Engineer: The target is a DUF1488 domain-containing protein from Ancylobacter: MTLHHSAKPPEDINDRKAIRFFFRGDEDIVECLVGWDALERLENSPLDSRADRMARFEQHRLLIEAAALRKMEKASTDERPLTLDAQDVLEGPVA

The starting antibody Fv, numbered sequentially along each chain, is: VH: QVQLVQSGAEVKKPGSSVKVSCKASGGTLSNIAIHWVRQAPGQGLEWIGRIEAISGETDYNQKFKGRATITADKSTSTAYMELSSLRSEDTAVYYCARLSLSRTSSGYYWGQGTLVTVSS VL: QIQLTQSPSSLSASVGDRVTITCSASSSINTVYWYQQKPGKAPKAWIYYTSNLESGVPSRFSGSGSGTDYTLTISSLQPEDFATYYCQQAYGGTLTFGGGTKVEIK

Here is the predicted structure of the unmutated complex.
């Protein structure tokens, strides 16, 4: 199935204090949120603008998507959107 | 390095409004939010709200929702905070503040403050 | 909605004393910032991300903590350190301040 490009681009959501993004899971497109505080912890430096939050998201996108996949695979929740906090993004081992 | 320069002190009557300006010099407002914080005499610091000048997004302390209006003018690199329906307890020094993005300085740095006195 | 409680609200100390100021959050947070304020002046950034000293801050200052409990320590108090110190958090782009700790000459 070739519908993964139908997903909306990433978007900074002020009301949720998070960036919304989509990725393709097994056979589904998954709506995700990564918190602003998680983005700050990825580099231990503050973010105080949309442009900088979006840039850091794009710089770390593969790591963030891997964290989303790990959280989804634990089968701990059918929560949508799937929410990633700082612990979720920092849990990924570098091996 | 951006410096924040605020408008001068004001004396206001209860029920009126005040508009304090905060001009960024040596840079722009475009990428960094401007926060507004006040300090009543002998008291601590209280966050009022913020604006991201490029997006126009604002966020307010619930205490000030409906009375405070934060705006920005990108062409003059100036942010504004307007507080309406003033009361004597609004007497305070009002600060604007912005996050430093230097790797050796990442805390908020502040304008010089604007004293607003509300008296009958 | 996060509240920061500083303790003590004031203290008297002598030059050379070790001073510790605490900042407790109502729920777990990732980091705090510390500010020094002298009378009639705007607050000055002092410590960022819990433990990093701003440029020009003397090494006698240190910060530590995690979760809900954070501290600022001055290992040997100097005359220029008499000021009020504030902790602050900035979750989601909003600022919350502690009530301040005034450090005075004994």
């Amino acid at each position: 199935m070739t519908l993964h490009h139908s997903a909306k681009p990433p978007e900074d959501i002020n009301d949720r204090k998070a960036i919304r993004f989509f990725f393709r899971g097994d056979e589904d497109i998954v709506e995700c949120l990564v918190g602003w505080d998680a983005l700050e912890r990825l580099e231990n430096s503050p973010l105080d603008s949309r442009a900088d939050r979006m840039a850091r998201f794009e710089q770390h996108r593969l790591l963030i998507e891997a964290a989303a996949l790990r959280k989804m695979e634990k089968a701990s929740t059918d929560e949508r959107p799937l929410t990633l906090d700082a612990q979720d993004v920092l849990e990924g081992p570098v091996a | 390095q951006v410096q924040l320069v605020q408008s001068g002190a004001e004396v206001k009557k209860p029920g009126s409004s005040v508009k304090v300006s905060c001009k960024a010099s040596g840079g722009t407002l475009s990428n960094i939010a401007i926060h507004w914080v006040r300090q009543a005499p002998g008291q601590g610091l209280e966050w009022i709200g913020r604006i991201e000048a490029i997006s126009g997004e604002t966020d307010y302390n619930q205490k000030f929702k409906g009375r405070a209006t934060i705006t920005a003018d990108k062409s003059t690199s100036t942010a504004y905070m307007e507080l309406s329906s003033l009361r004597s307890e609004d007497t305070a020094v009002y600060y604007c503040a912005r996050l430093s993005l230097s790797r050796t300085s990442s805390g908020y740095y502040w304008g010089q403050g604007t004293l607003v006195t509300v008296s009958s | 909605q996060i509240q920061l409680t500083q303790s003590p609200s004031s203290l008297s100390a002598s030059v050379g004393d070790r001073v510790t100021i605490t900042c407790s959050a109502s729920s777990s947070i990732n980091t705090v910032y510390w500010y020094q304020q002298k009378p009639g002046k705007a607050p000055k950034a002092w410590i960022y991300y819990t433990s990093n000293l701003e440029s020009g801050v003397p090494s006698r200052f240190s910060g530590s903590g995690s979760g809900t409990d954070y501290t600022l320590t001055i290992s040997s108090l100097q005359p220029e350190d008499f000021a009020t110190y504030y902790c602050q958090q900035a979750y989601g782009g909003t600022l919350t301040f502690g009530g301040g700790t005034k450090v005075e000459i004994k």

What does the site look like?

Analyst: It centres on the target's Asn44 to Ser49 loop. Nearby, the target offers acidic Asp37, Glu40 and Asp52, and basic Lys17, Arg50 and Arg53. The heavy chain covers target Asp48 and those basic residues, while the light chain lies along target Asp37 to Pro46. All structures and outcomes here are computed, not measured.

Engineer: If we introduce heavy-chain Arg50Lys and Leu101Asp, should we expect improvement?

Analyst: No, expect a large decline. In CDR-H2, Arg50 hydrogen-bonds to target Asn14 and rests against Trp36; in CDR-H3, Leu101 grazes target Asp52. The variant cannot be placed reliably. Lysine may lose arginine's contacts, or aspartate may repel Asp52.

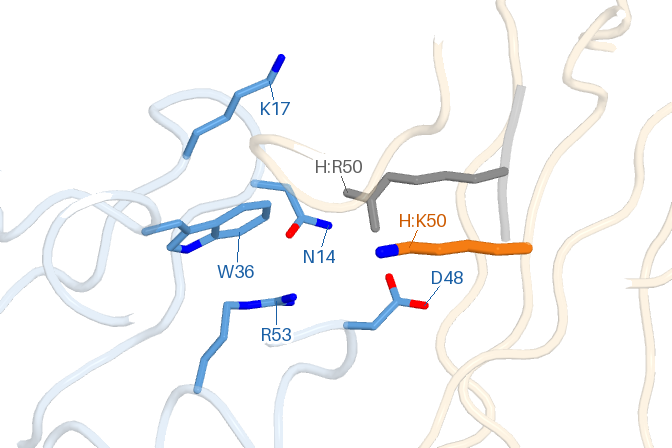
Heavy-chain Arg50Lys is shown with the old side chain gray, the new one orange, and target Asn14, Lys17 and Trp36 blue. These views use one predicted model apiece and draw its polar contacts as dashes; the text goes by what most predictions agree on, which may be fewer bonds.

Engineer: Would heavy-chain Ile54Asp make the binder better?

Analyst: Probably, yes, and it becomes the running best. Neither residue at this CDR-H2 position keeps hold of the target. Elsewhere, heavy-chain Ser102 meets target Pro46 and the light-chain Gly92 backbone bonds to target Asp37, while heavy-chain His35 loses its bond to target Asp48. The contacts offer no direct explanation.

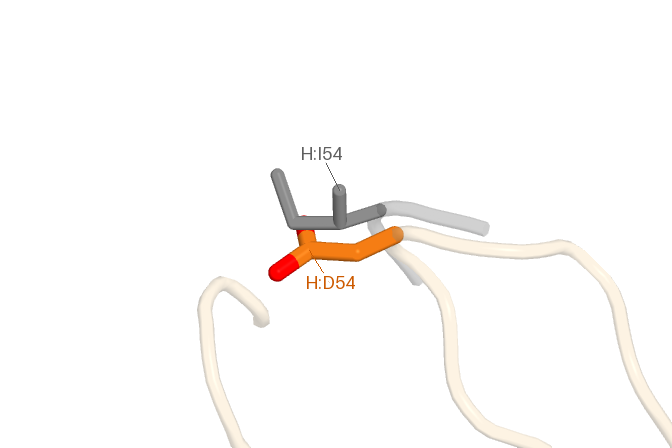
Heavy-chain Ile54Asp is shown with no target residue close enough to draw.

Engineer: Should heavy-chain Ile32Phe be avoided?

Analyst: Not necessarily; it is predicted to be neutral, and is not kept. Both side chains at this CDR-H1 position only brush target Asp48 and Ser49, so the ring seems to add little.

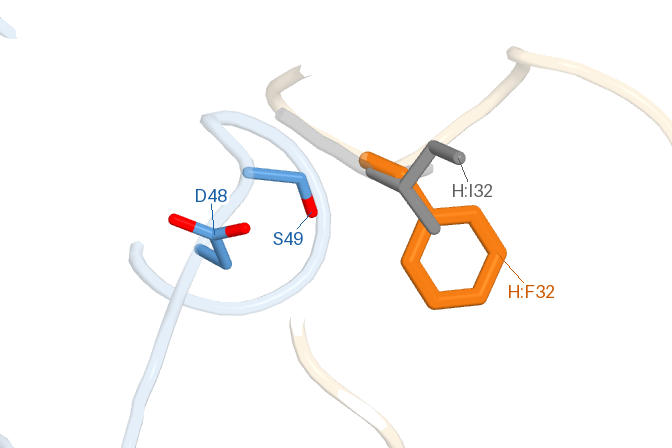
Heavy-chain Ile32Phe is shown beside target Asp48 and Ser49.

Engineer: Do heavy-chain Asn31Arg and light-chain Gly93Arg strengthen or weaken the complex?

Analyst: They are predicted to weaken it greatly. Asn31 in CDR-H1 skims target Ser49, Ala51 and Asp52, and Gly93 in CDR-L3 lies near target Lys17. No dependable arrangement emerges afterwards. The long arginines may crowd the interface, and the light-chain one could repel Lys17.

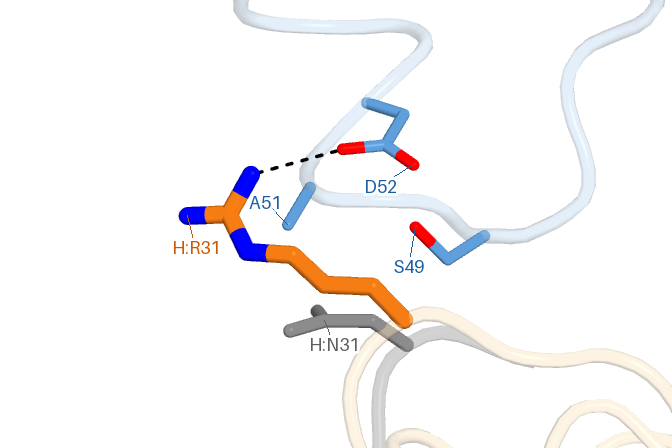
Heavy-chain Asn31Arg is shown with target Ser49, Ala51 and Asp52.

Engineer: Do heavy-chain Ile32Pro, Asp59Phe and Ser102Thr cost us anything?

Analyst: Yes, much of the predicted binding is lost. Beforehand, Asp59 in CDR-H2 forms a salt bridge with target Lys17 and bonds to Asn14, Ser102 meets target Pro46, and Ile32 brushes the target loop. The new contacts are uncertain. Phenylalanine cannot keep that bridge, though proline might also distort CDR-H1.

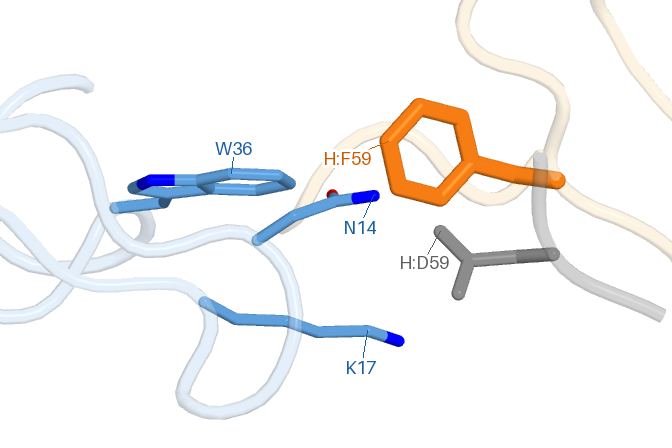
Heavy-chain Asp59Phe is shown with target Asn14, Lys17 and Trp36.

Engineer: Does the variant with heavy-chain Ser102Tyr and light-chain Tyr49Asn bind more tightly than the running best?

Analyst: No, far less tightly by prediction, and its placement is unresolved. Tyr49 in CDR-L2 lies against target Arg41, Asn44 and Ser45, a surface asparagine is probably too small to cover. Tyrosine replacing Ser102 may also crowd target Pro46.

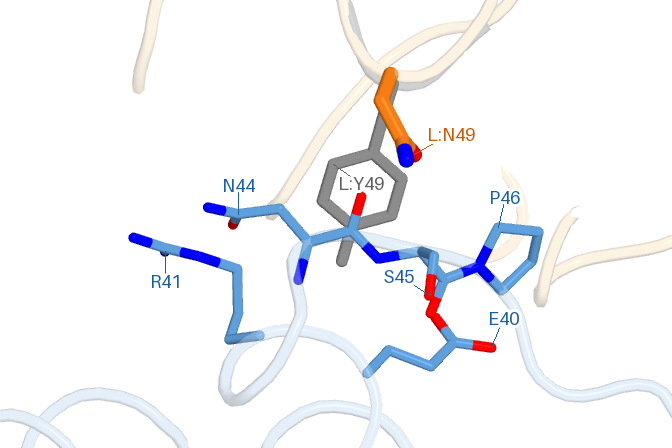
Light-chain Tyr49Asn is overlaid on the earlier pose, beside target Arg41, Asn44 and Ser45.

Engineer: If we introduce heavy-chain Ala33Leu and Leu101Phe, should we expect improvement?

Analyst: No, expect a steep decline. Ala33 in CDR-H1 bonds backbone to backbone with target Asp48, and Leu101 grazes target Pro46. The variant has no trustworthy fit. Such a close backbone approach may leave no room for leucine, but neither substitution is isolated.

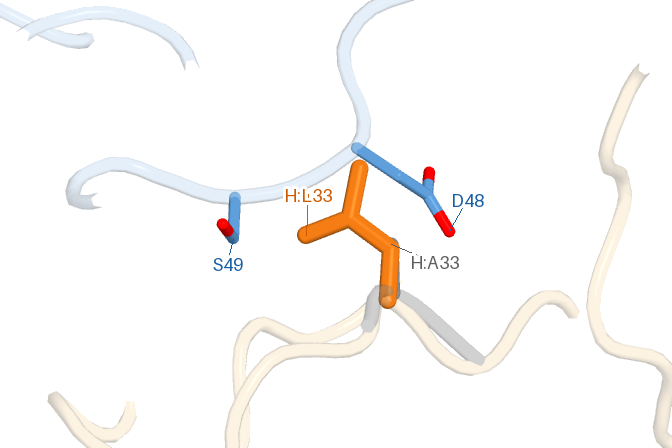
Heavy-chain Ala33Leu is overlaid on the earlier pose, beside target Asp48 and Ser49.

Engineer: Would light-chain Tyr49His make the binder better?

Analyst: Probably not; it looks worse. Tyrosine covers target Arg41, Asn44 and Ser45, whereas histidine just reaches Ser45, and the binder shifts. This lone substitution suggests that the larger ring helps seat the light chain.

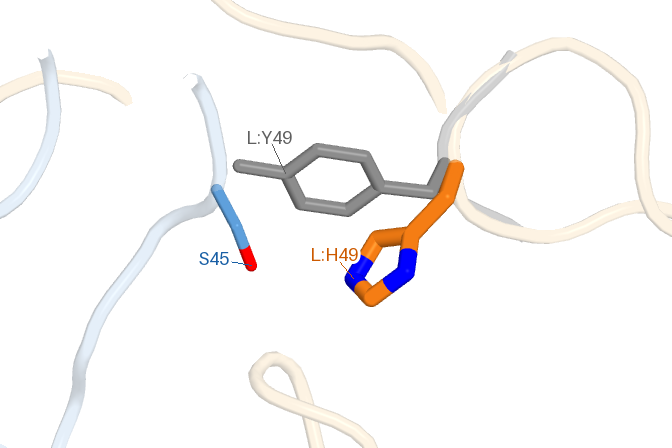
Light-chain Tyr49His is shown near target Ser45, with the old binder overlaid on the new pose.

Engineer: Should heavy-chain Ile32Asn with Arg103Pro be avoided?

Analyst: Yes, predicted binding drops sharply. Ile32 only brushes target Asp48 and Ser49, as Arg103 in CDR-H3 does target Glu43 and Ser45, and the variant cannot be positioned with confidence. Such slight contacts explain little; altered loop shapes may be responsible.

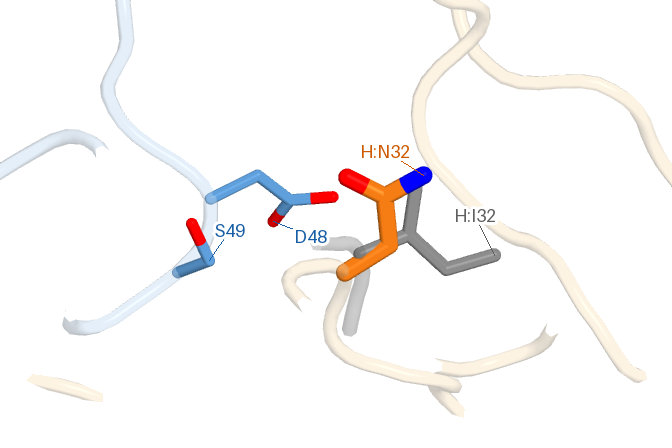
Heavy-chain Ile32Asn is overlaid on the earlier pose, beside target Asp48 and Ser49.

Engineer: Do light-chain Tyr49Asn, Gly92His and Gly93Trp strengthen or weaken the complex?

Analyst: They weaken the modelled complex severely, leaving its geometry uncertain. The Tyr49 ring is removed, and bulky residues replace Gly92, whose backbone bonds to target Asp37, and Gly93, near target Lys17. Lost packing and a crowded CDR-L3 could both contribute.

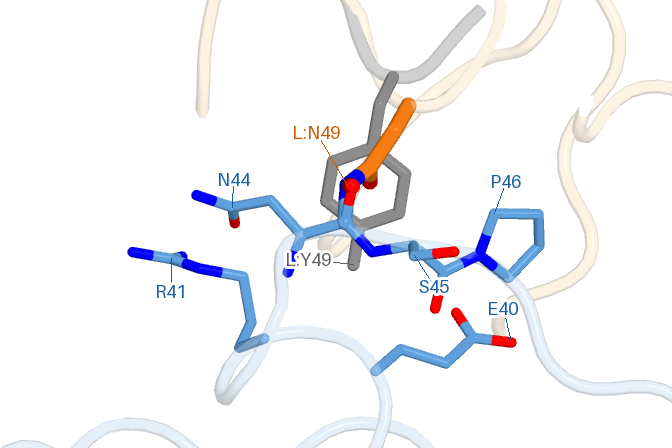
Light-chain Tyr49Asn is shown with target Glu40, Arg41, Asn44, Ser45 and Pro46.

Engineer: Do heavy-chain Leu99Arg and Leu101Arg, with light-chain Thr31Ala, cost us anything?

Analyst: No, predicted binding improves, and all three enter the running best. In CDR-H3, Leu99 has no lasting contact going into this round, whereas Arg99 lies against target Pro46 and forms a salt bridge with Asp48. Position 101 goes from grazing target Pro46 to pairing with Asp52. Light-chain position 31 makes no stable contact either way. Charge pairing plausibly helps, though no single substitution can be credited.

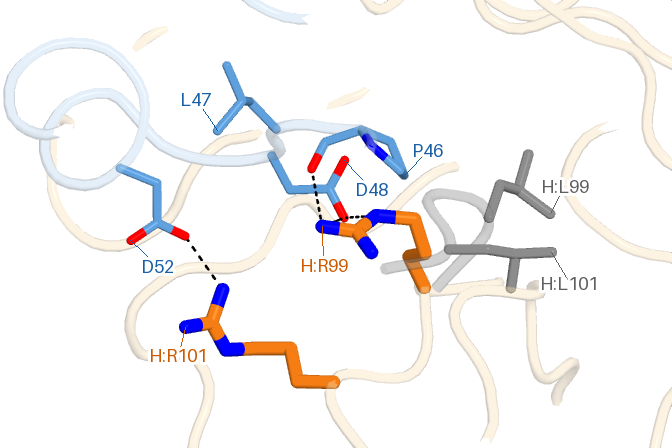
Heavy-chain Leu99Arg and Leu101Arg are shown with target Pro46, Asp48 and Asp52.

Engineer: With heavy-chain Arg50Gln and light-chain Tyr33Trp, is binding tighter than for the running best?

Analyst: No, it is predicted to be weaker. Glutamine loses arginine's hold on target Asn14 and Trp36, and tryptophan in CDR-L1 loses tyrosine's faint touch on target Pro46. Removing a positive charge near target Lys17 apparently does not compensate.

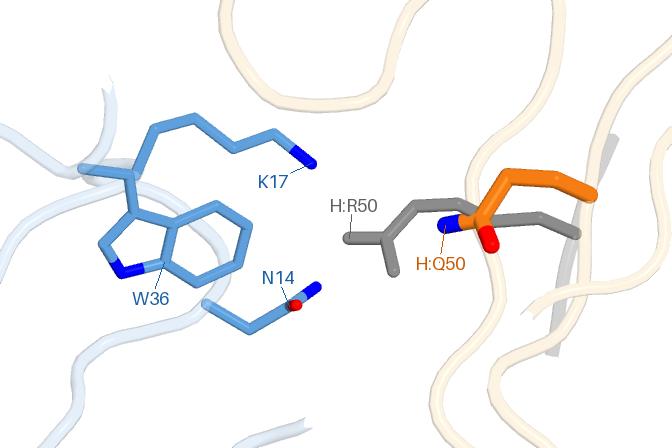
Heavy-chain Arg50Gln is shown with target Asn14, Lys17 and Trp36.

Engineer: If we introduce heavy-chain Glu57His and Thr58Gln, should we expect improvement?

Analyst: No, expect a large decline. In CDR-H2, histidine keeps Glu57's contact with target Asn14 but loses its salt bridge to target Arg50. Position 58 loses its backbone bond to Asn14, and the light chain lets go of target Glu40. The missing acid is a plausible contributor.

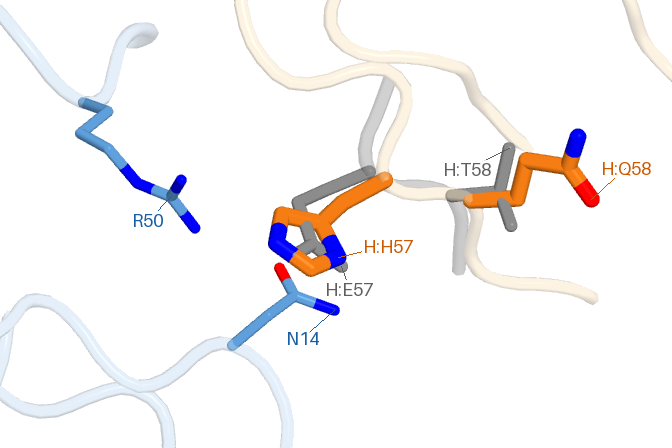
Heavy-chain Glu57His and Thr58Gln are shown with target Asn14 and Arg50.

Engineer: Would heavy-chain Ser55Asp and Arg99Leu make the binder better?

Analyst: Probably, yes, and both join the running best. Ser55 in CDR-H2 hardly reaches target Arg50, whereas aspartate forms a salt bridge with it. The restored Leu99 gives up the bridge to target Asp48 but nestles against Pro46, Leu47 and Asp48. A charge at 99 therefore seems dispensable, although the two effects are not separated.

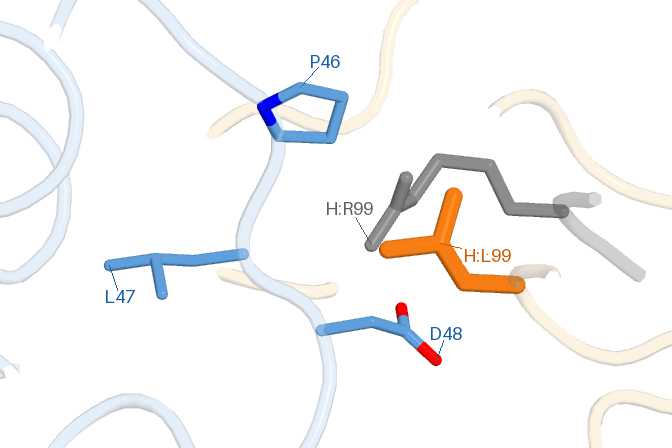
Heavy-chain Arg99Leu is shown with target Pro46, Leu47 and Asp48.

Engineer: Should heavy-chain Arg50His, Thr58Tyr and Asp59Gln together be avoided?

Analyst: Yes, expected binding falls a long way. Histidine loses arginine's contacts with target Asn14 and Trp36, and tyrosine loses threonine's slight touch on Asn14. Gln59 offers target Lys17 a hydrogen bond in place of a salt bridge, probably a poorer match for that charge.

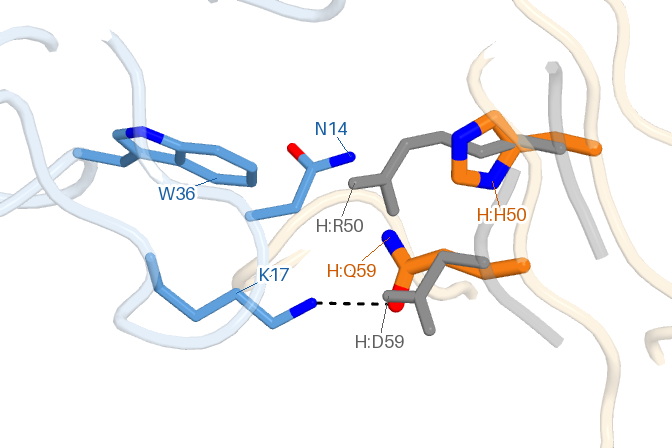
Heavy-chain Arg50His and Asp59Gln are shown with target Asn14, Lys17 and Trp36.

Engineer: Do heavy-chain His35Gln and Leu99Phe strengthen or weaken the complex?

Analyst: They weaken it in the prediction. Glutamine keeps His35's hydrogen bond to target Asp48 but not its packing. Phenylalanine still meets target Pro46 and Asp48 but loses Leu47. The fit around the loop appears less snug.

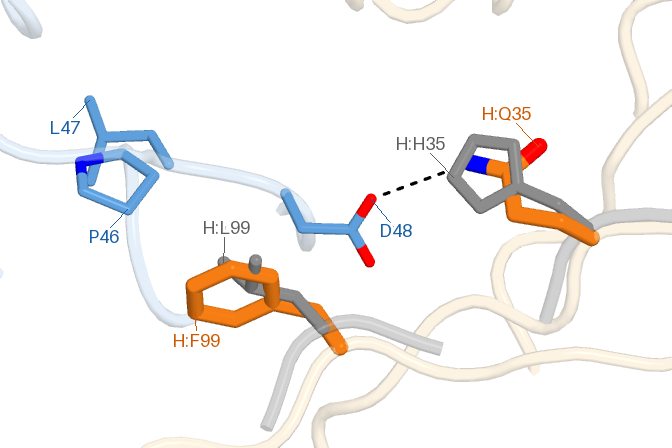
Heavy-chain His35Gln and Leu99Phe are shown with target Pro46, Leu47 and Asp48.

Engineer: Do heavy-chain Asn31Leu and Arg50Ser, with light-chain Tyr49Asn, cost us anything?

Analyst: Yes, a great deal of predicted binding. In the running best, Asn31 makes a backbone hydrogen bond to target Ser49, Arg50 holds target Asn14 and Trp36, and Tyr49 spans target Glu40 and Asn44 to Pro46. No reliable placement remains, perhaps because separate anchors change at once.

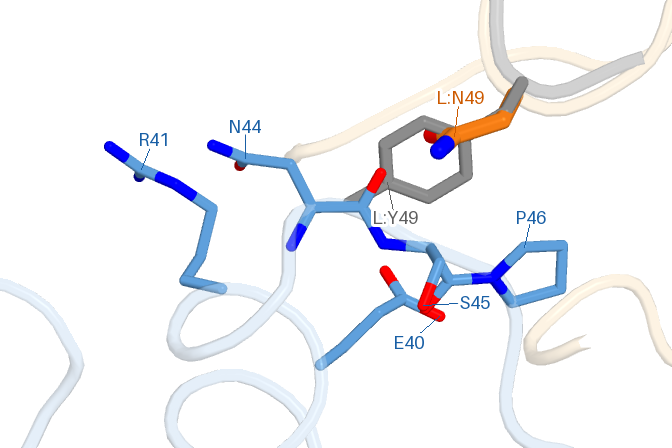
Light-chain Tyr49Asn is overlaid on the earlier pose, beside target Glu40, Asn44, Ser45 and Pro46.

Engineer: Does the light-chain Tyr33Val variant bind more tightly than the running best?

Analyst: No, it is predicted to bind far less tightly. Tyr33 now rests on target Pro46, a contact valine does not sustain, and light-chain Tyr49 also loses target Glu40. Aromatic rings stack well against proline, and valine is probably too short.

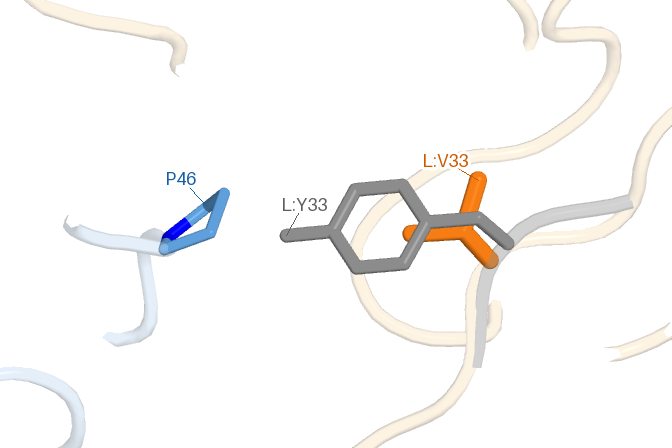
Light-chain Tyr33Val is shown with target Pro46.

Engineer: Which design ranks best overall?

Analyst: The one carrying heavy-chain Ile54Asp, Ser55Asp and Leu101Arg with light-chain Thr31Ala. It ranks far above the start, with a confidently predicted interface: VH: QVQLVQSGAEVKKPGSSVKVSCKASGGTLSNIAIHWVRQAPGQGLEWIGRIEADDGETDYNQKFKGRATITADKSTSTAYMELSSLRSEDTAVYYCARLSRSRTSSGYYWGQGTLVTVSS VL: QIQLTQSPSSLSASVGDRVTITCSASSSINAVYWYQQKPGKAPKAWIYYTSNLESGVPSRFSGSGSGTDYTLTISSLQPEDFATYYCQQAYGGTLTFGGGTKVEIK

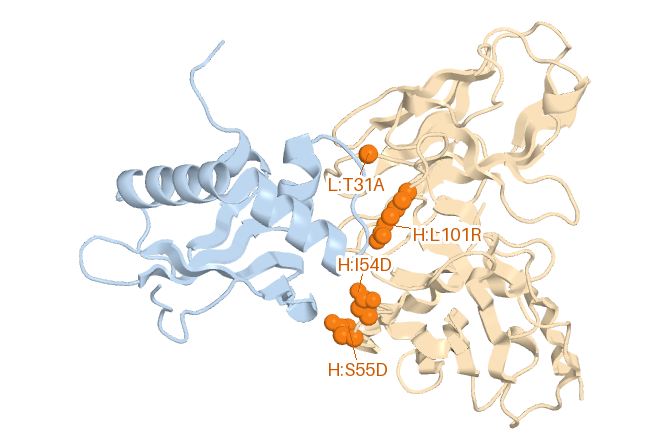
The whole final complex is shown with the target pale blue, the binder pale orange, and side chains that differ from the start as orange spheres.

Engineer: What does this target want from a binder?

Analyst: The predictions favor matched charges on the heavy chain: Asp55 and Glu57 for target Arg50, Glu52 for target Arg53, Asp59 for target Lys17, and Arg101 for target Asp52. They also favor heavy-chain Asp54, for reasons the contacts leave open, and heavy-chain Arg50 against target Asn14 and Trp36.

Around the target loop, they favor a close fit from small Ala33, hydrogen-bonding His35 and Tyr108, and aliphatic Leu99 on the heavy chain. Light-chain Tyr33 and Tyr49 supply aromatic faces, while light-chain Asn30 and Tyr91 add hydrogen bonds around target Asp37.

The clearest thing to avoid is shrinking light-chain Tyr33 or Tyr49. Removing the CDR-H2 acids, replacing heavy-chain Arg50, putting proline into the heavy-chain loops, and enlarging heavy-chain Ala33 or the CDR-L3 glycines also look unfavorable, though that evidence comes only from combined substitutions.